Interviewer: The target is the VOC domain of biphenyl-2,3-diol 1,2-dioxygenase from Paraburkholderia xenovorans.

Target sequence: SLGYMGFAVSDVAAWRSFLTQKLGLMEAGTTDNGDLFRIDSRAWRIAVQQGEVDDLAFAGYEVADAAGLAQMADKLKQAGIAVTTGDASLARRRGVTGLITFADPFGLPLEIYYG

Starting minibinder sequence: SERRRFIRKQRSVVRLVKFLDDNPEVQSFLDDFEDFLDDLESGEVSDAAAFRKLARRNPEERPYLDAASDPPPIFRRMAGAVVFLIWAVRNQ

The predicted pose of the binder on its target:
């Protein structure tokens, strides 16, 4: 299922206020992945990063394990979509065990991950 | 425009989820969410009206959709994406 999103925003404080005060989400600290927010028991679901314009920076789809990841990678490849294995640095930044990356035609970084 | 670019990015996430997840309930919500994105893009109804229509079709998500329906202007384009993620997390 869709598991996380990252946003690059011009006013991080305003985003923090909206997410916590209007939507009732909990803060989950600040890392090199951004200001993090929770929706459920997972460590984070929303990352908010400082940027020049407001935009969706990335989105991640969760699968159960490495076998599920391989299955989804094959499904994407069969549809003609090039996928890249995310390196250890990216996996560490997302706080996941493993992931692949690819982009839609409009340049949005899309990710599939487990762990 | 910035608004249209952001809407296209949200559509890309919708397409990915529809491609990866055959669950009829997921497909049904994503159809409603695409209608919502169409409303935002066309401008034929207000953003608030688009949020209310989505909430009417998906009453379990109404508290988040109501909170998101009158955001500060800086968030208006993005509040839908946040609601989409909240829905996905709650409906795993």
């Amino acid at each position: 299922s869709l598991g996380y999103m990252g946003f690059a925003v011009s006013d991080v404080a305003a985003w923090r206020s909206f997410l916590t005060q209007k939507l009732g989400l909990m803060e989950a600290g600040t890392t090199d992945n951004g200001d993090l927010f929770r929706i459920d028991s997972r460590a984070w679901r929303i990352a908010v990063q400082q940027g020049e314009v407001d935009d969706l920076a990335f989105a991640g789809y969760e699968v159960a394990d490495a076998a599920g990841l391989a299955q989804m990678a094959d499904k994407l490849k069969q549809a003609g979509i090039a996928v890249t294995t995310g390196d250890a640095s990216l996996a560490r930044r997302r706080g996941v065990t493993g992931l692949i990356t690819f982009a839609d035609p409009f340049g949005l970084p899309l990710e599939i991950y487990y762990g | 425009s910035e608004r249209r670019r952001f809407i296209r990015k949200q559509r890309s996430v919708v397409r990915l989820v529809k491609f990866l997840d055959d669950n009829p309930e997921v497909q049904s919500f994503l159809d409603d969410f695409e209608d919502f994105l169409d409303d935002l893009e066309s401008g034929e109804v207000s953003d608030a009206a688009a949020f209310r229509k989505l909430a009417r079709r998906n009453p379990e998500e109404r508290p988040y959709l109501d909170a998101a329906s009158d955001p500060p202007p800086i968030f208006r384009r993005m509040a839908g994406a946040v609601v989409f993620l909240i829905w996905a997390v709650r409906n795993q």

Designer: Nothing here is measured; every structure and every effect on binding is a model's prediction.

Interviewer: Rate the binder mutation K9R as positive, negative or null for affinity.

Designer: Slightly positive, the model predicts. Lys9, in the binder's first helix, already forms a salt bridge with target Asp55 and lies against Leu56 and Leu108. Arginine keeps all that and adds a hydrogen bond to the Leu56 backbone, plausibly because its broad tip offers more donors. This variant becomes the template, the best design so far, on which further mutations are made.

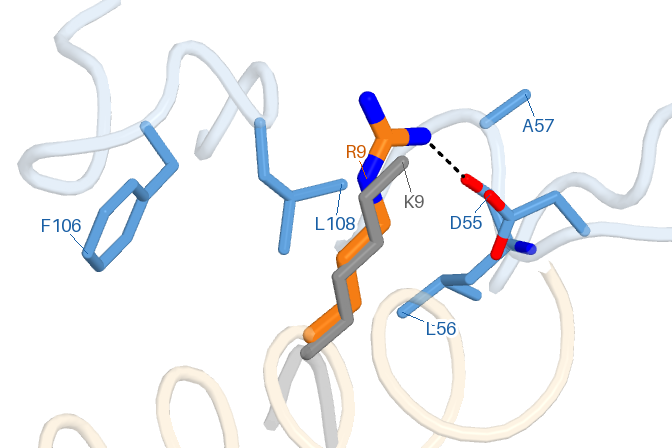
K9R beside target Asp55, Leu56 and Leu108, with the old side chain gray, the new one orange and target residues blue. Only one of the repeated predictions is pictured each time, with dashes for its possible hydrogen bonds; the discussion ignores those that don't recur across predictions.

Interviewer: How does R9A+M78A+A88L fare against the template?

Designer: It is predicted to fare far worse. Binder Ala9 loses the salt bridge and hydrogen bond. In the binder's fifth helix, Met78 reaches target Phe7, Trp15, Asp54 and Asp55, whereas alanine reaches only Trp15. Binder Leu88 meets target Leu2, as alanine does. The shortened side chains are plausible culprits, but the three effects cannot be separated.

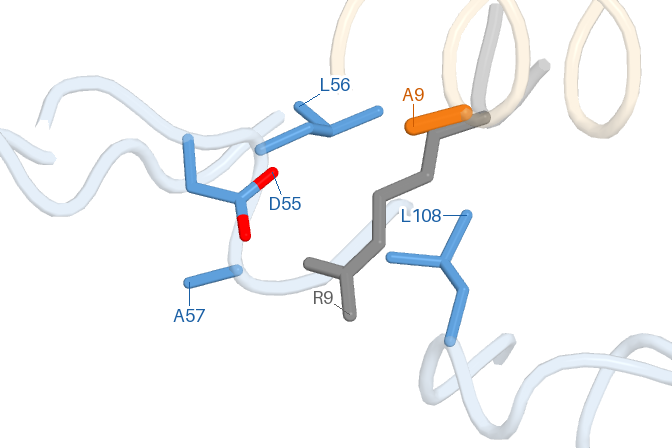
R9A beside target Asp55, Leu56 and Leu108.

Interviewer: Is it true, as my colleague thinks, that L16S+M78V binds more poorly than the template?

Designer: Yes, according to the prediction. Binder Val78 retains only target Trp15. Binder Ser16 still meets target Phe102 and Leu110, but offers these greasy residues a small polar group in place of leucine. Either change could cost hydrophobic burial, and neither is kept.

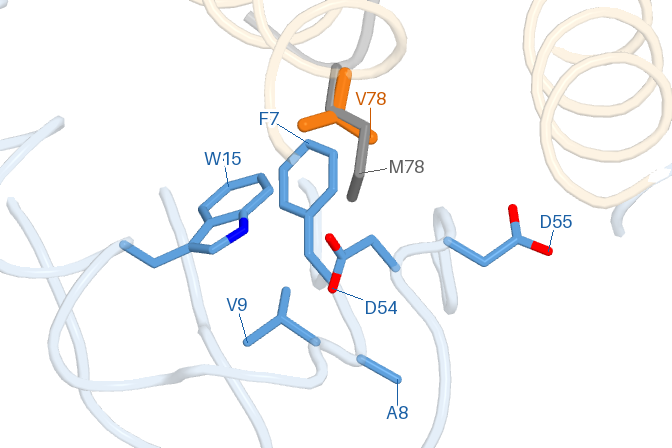
M78V near target Phe7, Trp15, Asp54 and Asp55.

Interviewer: In the model, does R5N+L20F+F75L tighten or loosen the complex?

Designer: Neither; modelled binding is about the same, so the template stays. Binder Asn5 gives up a salt bridge with target Asp55. Meanwhile, binder Phe20 adds target Lys75, Leu76 and Ile112, and binder Leu75 adds target Phe18. The extra packing may offset the lost charge pair.

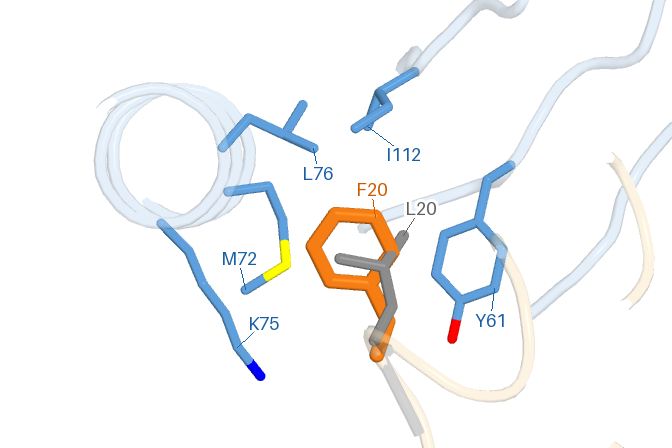
L20F among target Tyr61, Met72, Lys75, Leu76 and Ile112.

Interviewer: Is S28A+F75I positive, negative or null for affinity?

Designer: Positive, by prediction, and it becomes the template. Binder Ile75 keeps target Ala14 and Trp15 and also reaches Phe18, so a branched aliphatic side chain may fit this aromatic patch better than another ring. Binder position 28 has no lasting target contact either way, but alanine could stabilize the second helix, so the credit remains open.

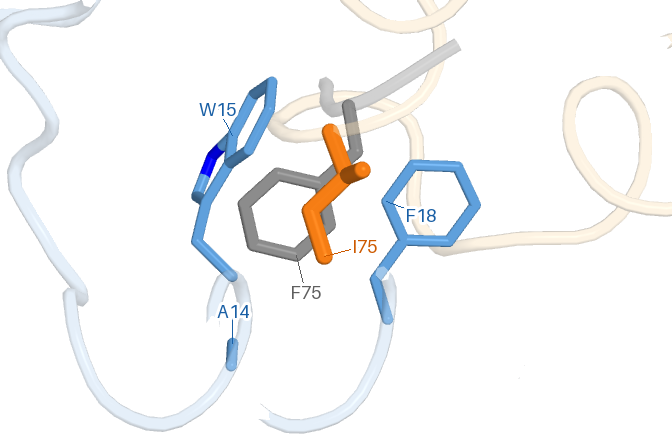
F75I against target Ala14, Trp15 and Phe18.

Interviewer: How does F84L compare with the template?

Designer: About equally in the model, and it is not kept. Binder Phe84 rests against target Leu2 and Met5, while leucine retains only Leu2. The ring's extra reach appears dispensable.

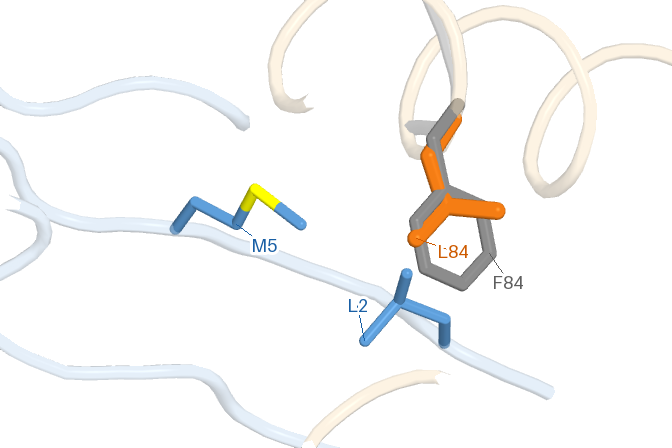
F84L beside target Leu2 and Met5.

Interviewer: My colleague expects F19Q+D70G to bind more poorly. What is your opinion?

Designer: No, predicted binding is comparable, and the template stands. Binder Gln19 keeps a backbone hydrogen bond to target Lys75 but loses the ring's packing against Lys75, Leu76 and Ala79. Binder Asp70 only grazes target Lys22, so glycine forfeits little contact. A new salt bridge from binder Arg15 to target Asp104 may compensate.

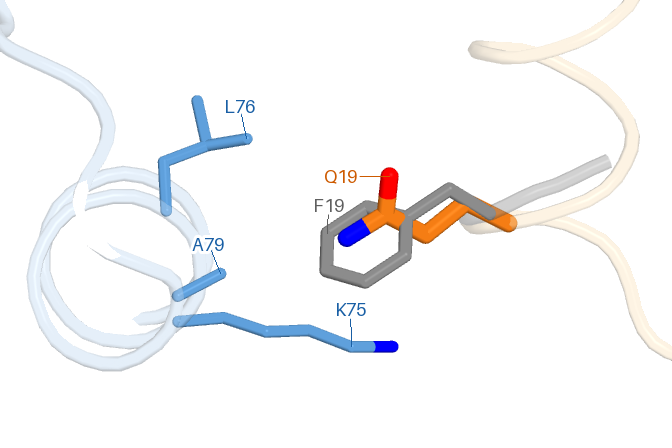
F19Q beside target Lys75, Leu76 and Ala79.

Interviewer: Does A67F tighten or loosen the modelled complex?

Designer: It loosens the modelled complex, so alanine stays. Ala67, in the binder's fourth helix, sits against target Lys22, while phenylalanine merely brushes Lys22 and Leu23. Binder Pro71 also loses target Phe18. Perhaps the ring cannot settle here and displaces the neighboring loop.

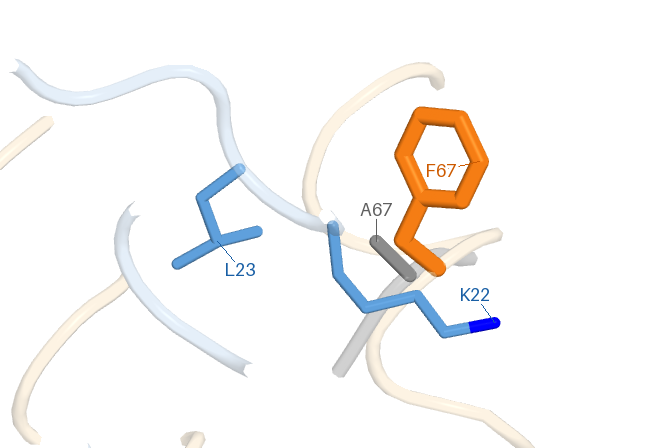
A67F near target Lys22 and Leu23.

Interviewer: How would you rate F6Q+I74E+M78Q for affinity: positive, negative or null?

Designer: Slightly positive in the prediction, and all three enter the template. Binder Gln6 trades packing against target Asp55 and Leu56 for a hydrogen bond to the Asp54 backbone. Binder Gln78, similar in length to methionine, still reaches target Phe7, Trp15 and Asp55. Neutral polar groups may suit this acidic edge. Binder position 74 leaves target Asp54 for Ala14, but its new negative charge lies near target Asp11, so not every change necessarily helps.

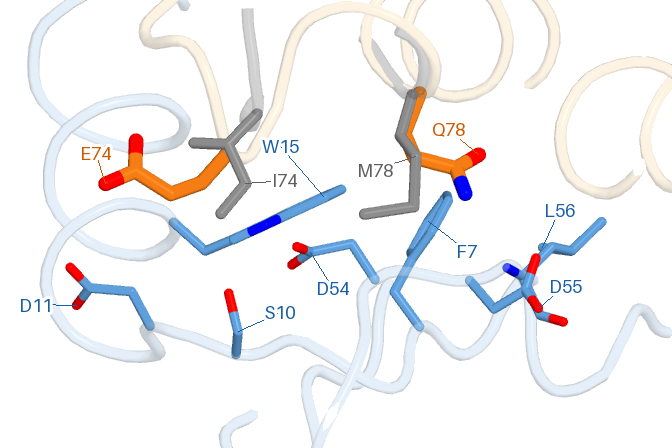
M78Q and I74E near target Phe7, Asp11, Trp15, Asp54 and Asp55.

Interviewer: Could you describe how R9A+A81L fares against the template?

Designer: About equally, the model says, so it is not adopted. Binder Ala9 again loses the polar links to target Asp55 and Leu56. However, binder Leu81 extends beyond target Met5 and Phe7 to Leu56, and binder Gln78 picks up a hydrogen bond to that leucine's backbone. The fifth helix may be covering for the missing arginine.

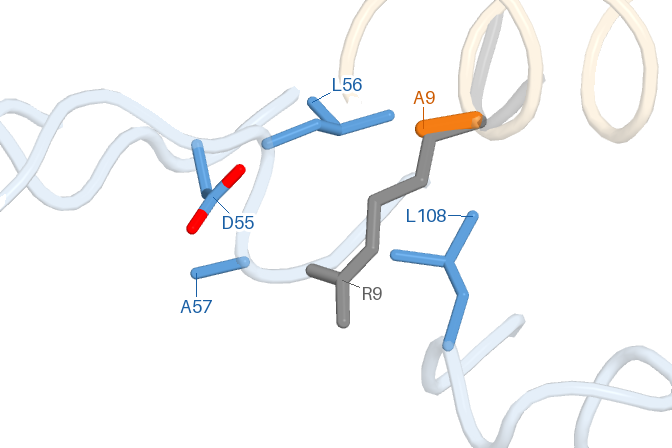
R9A near target Asp55, Leu56, Ala57 and Leu108.

Interviewer: Does E2G+Q6R+I86V bind more poorly, as my colleague suspects?

Designer: No, computed binding is comparable, and the template is unchanged. Binder Gly2 removes a negative charge near target Asp54, binder Arg6 preserves the hydrogen bond to that residue's backbone, and binder Val86 still meets target Ile39. Any relief from repulsion may be cancelled by binder Arg5 losing its salt bridge to target Asp55.

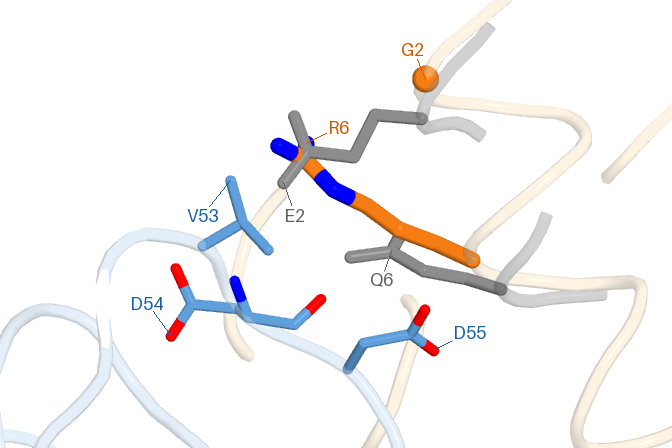
Q6R and E2G beside target Val53, Asp54 and Asp55.

Interviewer: In the model, is the complex tighter or looser with F19L+A88I?

Designer: Looser, as modelled, so both are dropped. Binder Leu19 keeps the backbone hydrogen bond and target Ala79, but no longer nestles against target Lys75 and Leu76. Binder Ile88 adds bulk at target Leu2 without finding new partners. Since the variant with Gln19 tolerates losing the ring, I suspect crowding at position 88, though no variant isolates it.

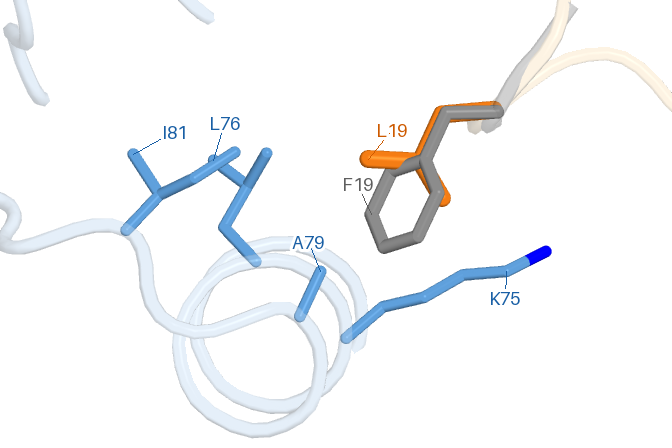
F19L near target Lys75, Leu76, Ala79 and Ile81.

Interviewer: Rate A68V+Q78F as positive, negative or null for affinity.

Designer: Negative, the model predicts, and the template stays. Binder Val68 settles against target Phe18 and Leu23, and binder Phe78 adds target Asp54. Yet binder Pro71 and Ala79 both lose target Phe18. The added bulk may disturb existing packing, and an aromatic ring may be a poor neighbor for aspartates.

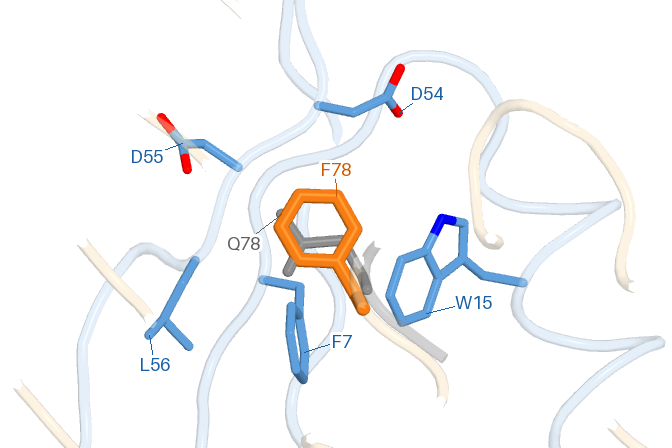
Q78F among target Phe7, Trp15, Asp54 and Asp55.

Interviewer: Briefly, how does E2K+L20M fare?

Designer: It is predicted to fare about equally and is not kept. Binder Lys2 turns a like-charge encounter with target Asp54 into a salt bridge, though binder Arg5 and Arg9 lose packing against target Asp55. Binder Met20 covers target Tyr61, Met72 and Ile112 just as leucine does, suggesting a tolerant hydrophobic site.

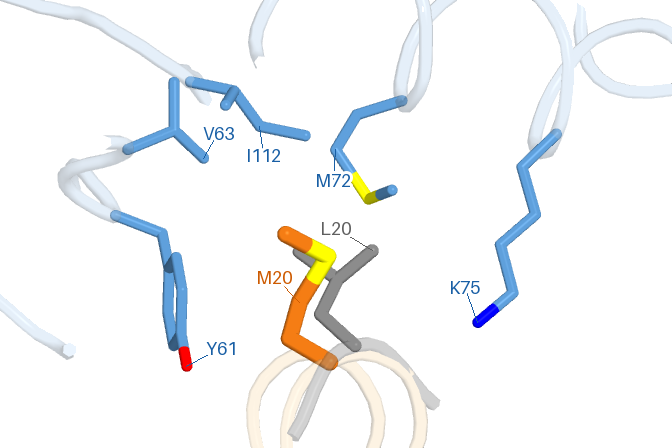
L20M among target Tyr61, Met72 and Ile112.

Interviewer: My colleague thinks F19Q+E74N+I86M binds more poorly than the template. Is that so?

Designer: No, expected binding is comparable, and the template holds. Binder Gln19 again sheds the ring's packing. Binder Asn74 removes the charge near target Asp11 but only skims the surface, while binder Met86 reaches target Leu25 as well as Ile39. Small gains and losses may balance.

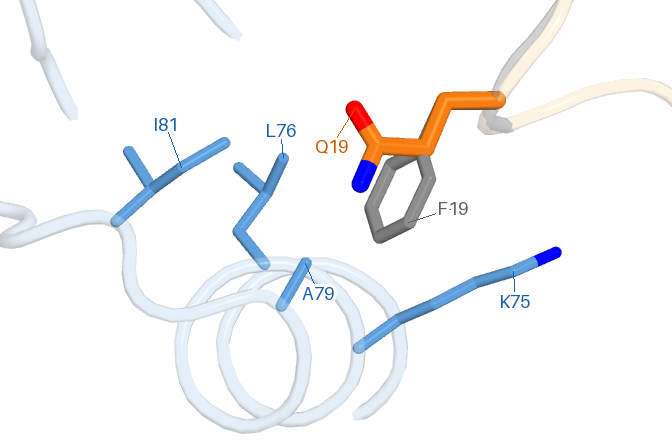
F19Q near target Lys75, Leu76, Ala79 and Ile81.

Interviewer: Does E2R tighten or loosen the computed complex?

Designer: Neither; predicted binding hardly moves, so glutamate stays. Binder Arg2 forms a salt bridge with target Asp54, but as with lysine, binder Arg5 and Arg9 lose packing against target Asp55. Another positive charge may simply redistribute contacts over the same acidic patch.

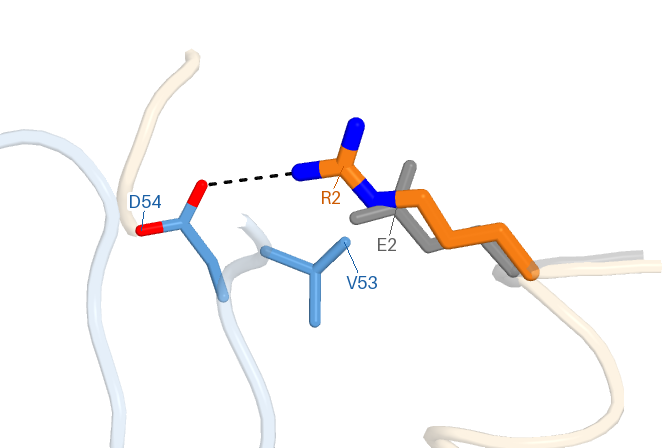
E2R beside target Val53 and Asp54.

Interviewer: Would you call R9M+Y64S+Q78K positive, negative or null for affinity?

Designer: Strongly negative in the prediction, so none is kept. Binder Met9 abandons target Asp55 and Leu56 and lies against Gly107 and Leu108. Binder Ser64 gains hydrogen bonds to the target backbone at Lys22 and Leu23, as does binder Lys78 at target Asp54 and Asp55. These may not repay the loss of arginine's interactions or the cost of partly burying a lysine beside aromatic rings.

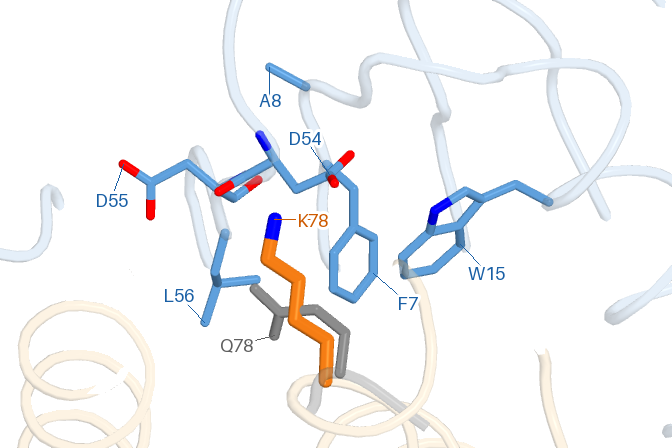
Q78K among target Phe7, Trp15, Asp54 and Asp55.

Interviewer: How does L16M+E74Y+I75M fare compared with the template?

Designer: Worse, the model says, and it is set aside. Binder Met16 adds target Tyr61, binder Tyr74 lies against target Asp11 and Ala14, and binder Met75 keeps target Trp15 and Phe18. Binder Pro71 loses target Phe18, but otherwise the contacts do little to explain the decline.

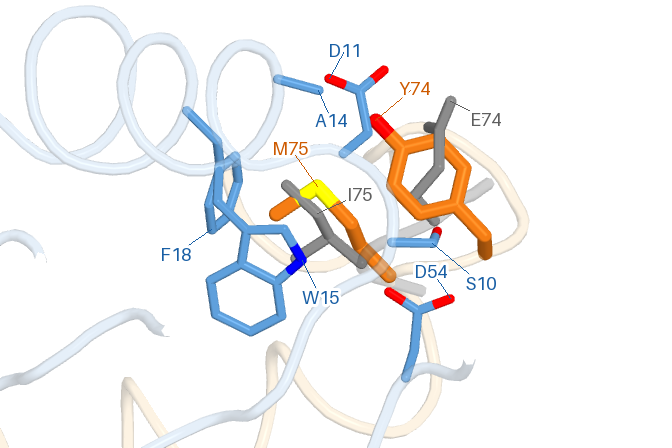
E74Y and I75M near target Asp11, Ala14, Trp15 and Phe18.

Interviewer: Which design is best overall?

Designer: The one carrying F6Q+K9R+S28A+I74E+F75I+M78Q. It is predicted to bind far better than the starting design, and its interface is modelled with confidence.

Final sequence: SERRRQIRRQRSVVRLVKFLDDNPEVQAFLDDFEDFLDDLESGEVSDAAAFRKLARRNPEERPYLDAASDPPPEIRRQAGAVVFLIWAVRNQ

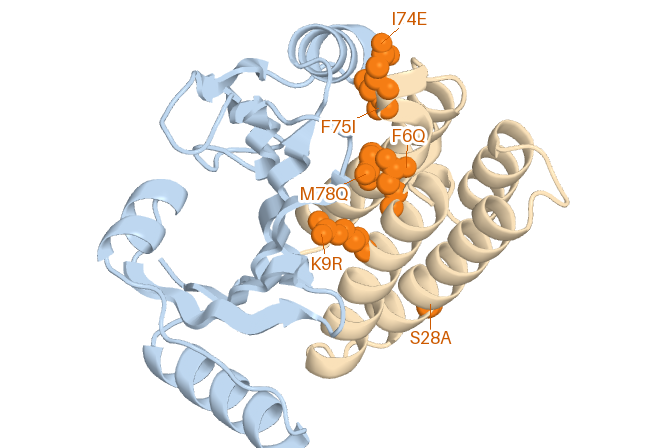
The whole final complex, with the target pale blue, the binder pale orange and side chains that differ from the start as orange spheres.

Interviewer: What does this target want from a binder?

Designer: The predictions favor two helices with hydrophobic faces and a polar edge. In the binder's first helix, Val13, Leu16, Val17 and Leu20 cover a target surface that includes Leu2, Tyr61, Phe102 and Leu110. In the fifth, Val82, Leu85 and Val89 cover target Phe7, Trp15, Ile39 and their neighbors, although these binder positions are never varied. Isoleucine at binder position 75 appears to suit target Trp15 and Phe18.

Around target Asp54, Asp55 and Leu56, the predictions favor long side chains that can donate hydrogen bonds. Binder Arg9 is the only improvement isolated by a single mutation, and it is slight; Gln6 and Gln78 belong to a favored combination. Binder Arg5 and Ser12 supply further polar links to target Asp55 and Asp104, respectively.

Interviewer: And what should a binder avoid?

Designer: The predictions disfavor phenylalanine at binder position 67. With less certainty, because the mutations come in groups, they disfavor enlarging Ala88, replacing Leu16 with serine or methionine, removing Arg9 without compensation nearby, and putting a short, aromatic or positively charged residue at 78. Positions 2, 20, 84 and 86 look more forgiving. An added salt bridge or a larger side chain does not by itself improve predicted binding, and every variant that parts binder Pro71 from target Phe18 fares worse, so the predictions favor preserving that packing.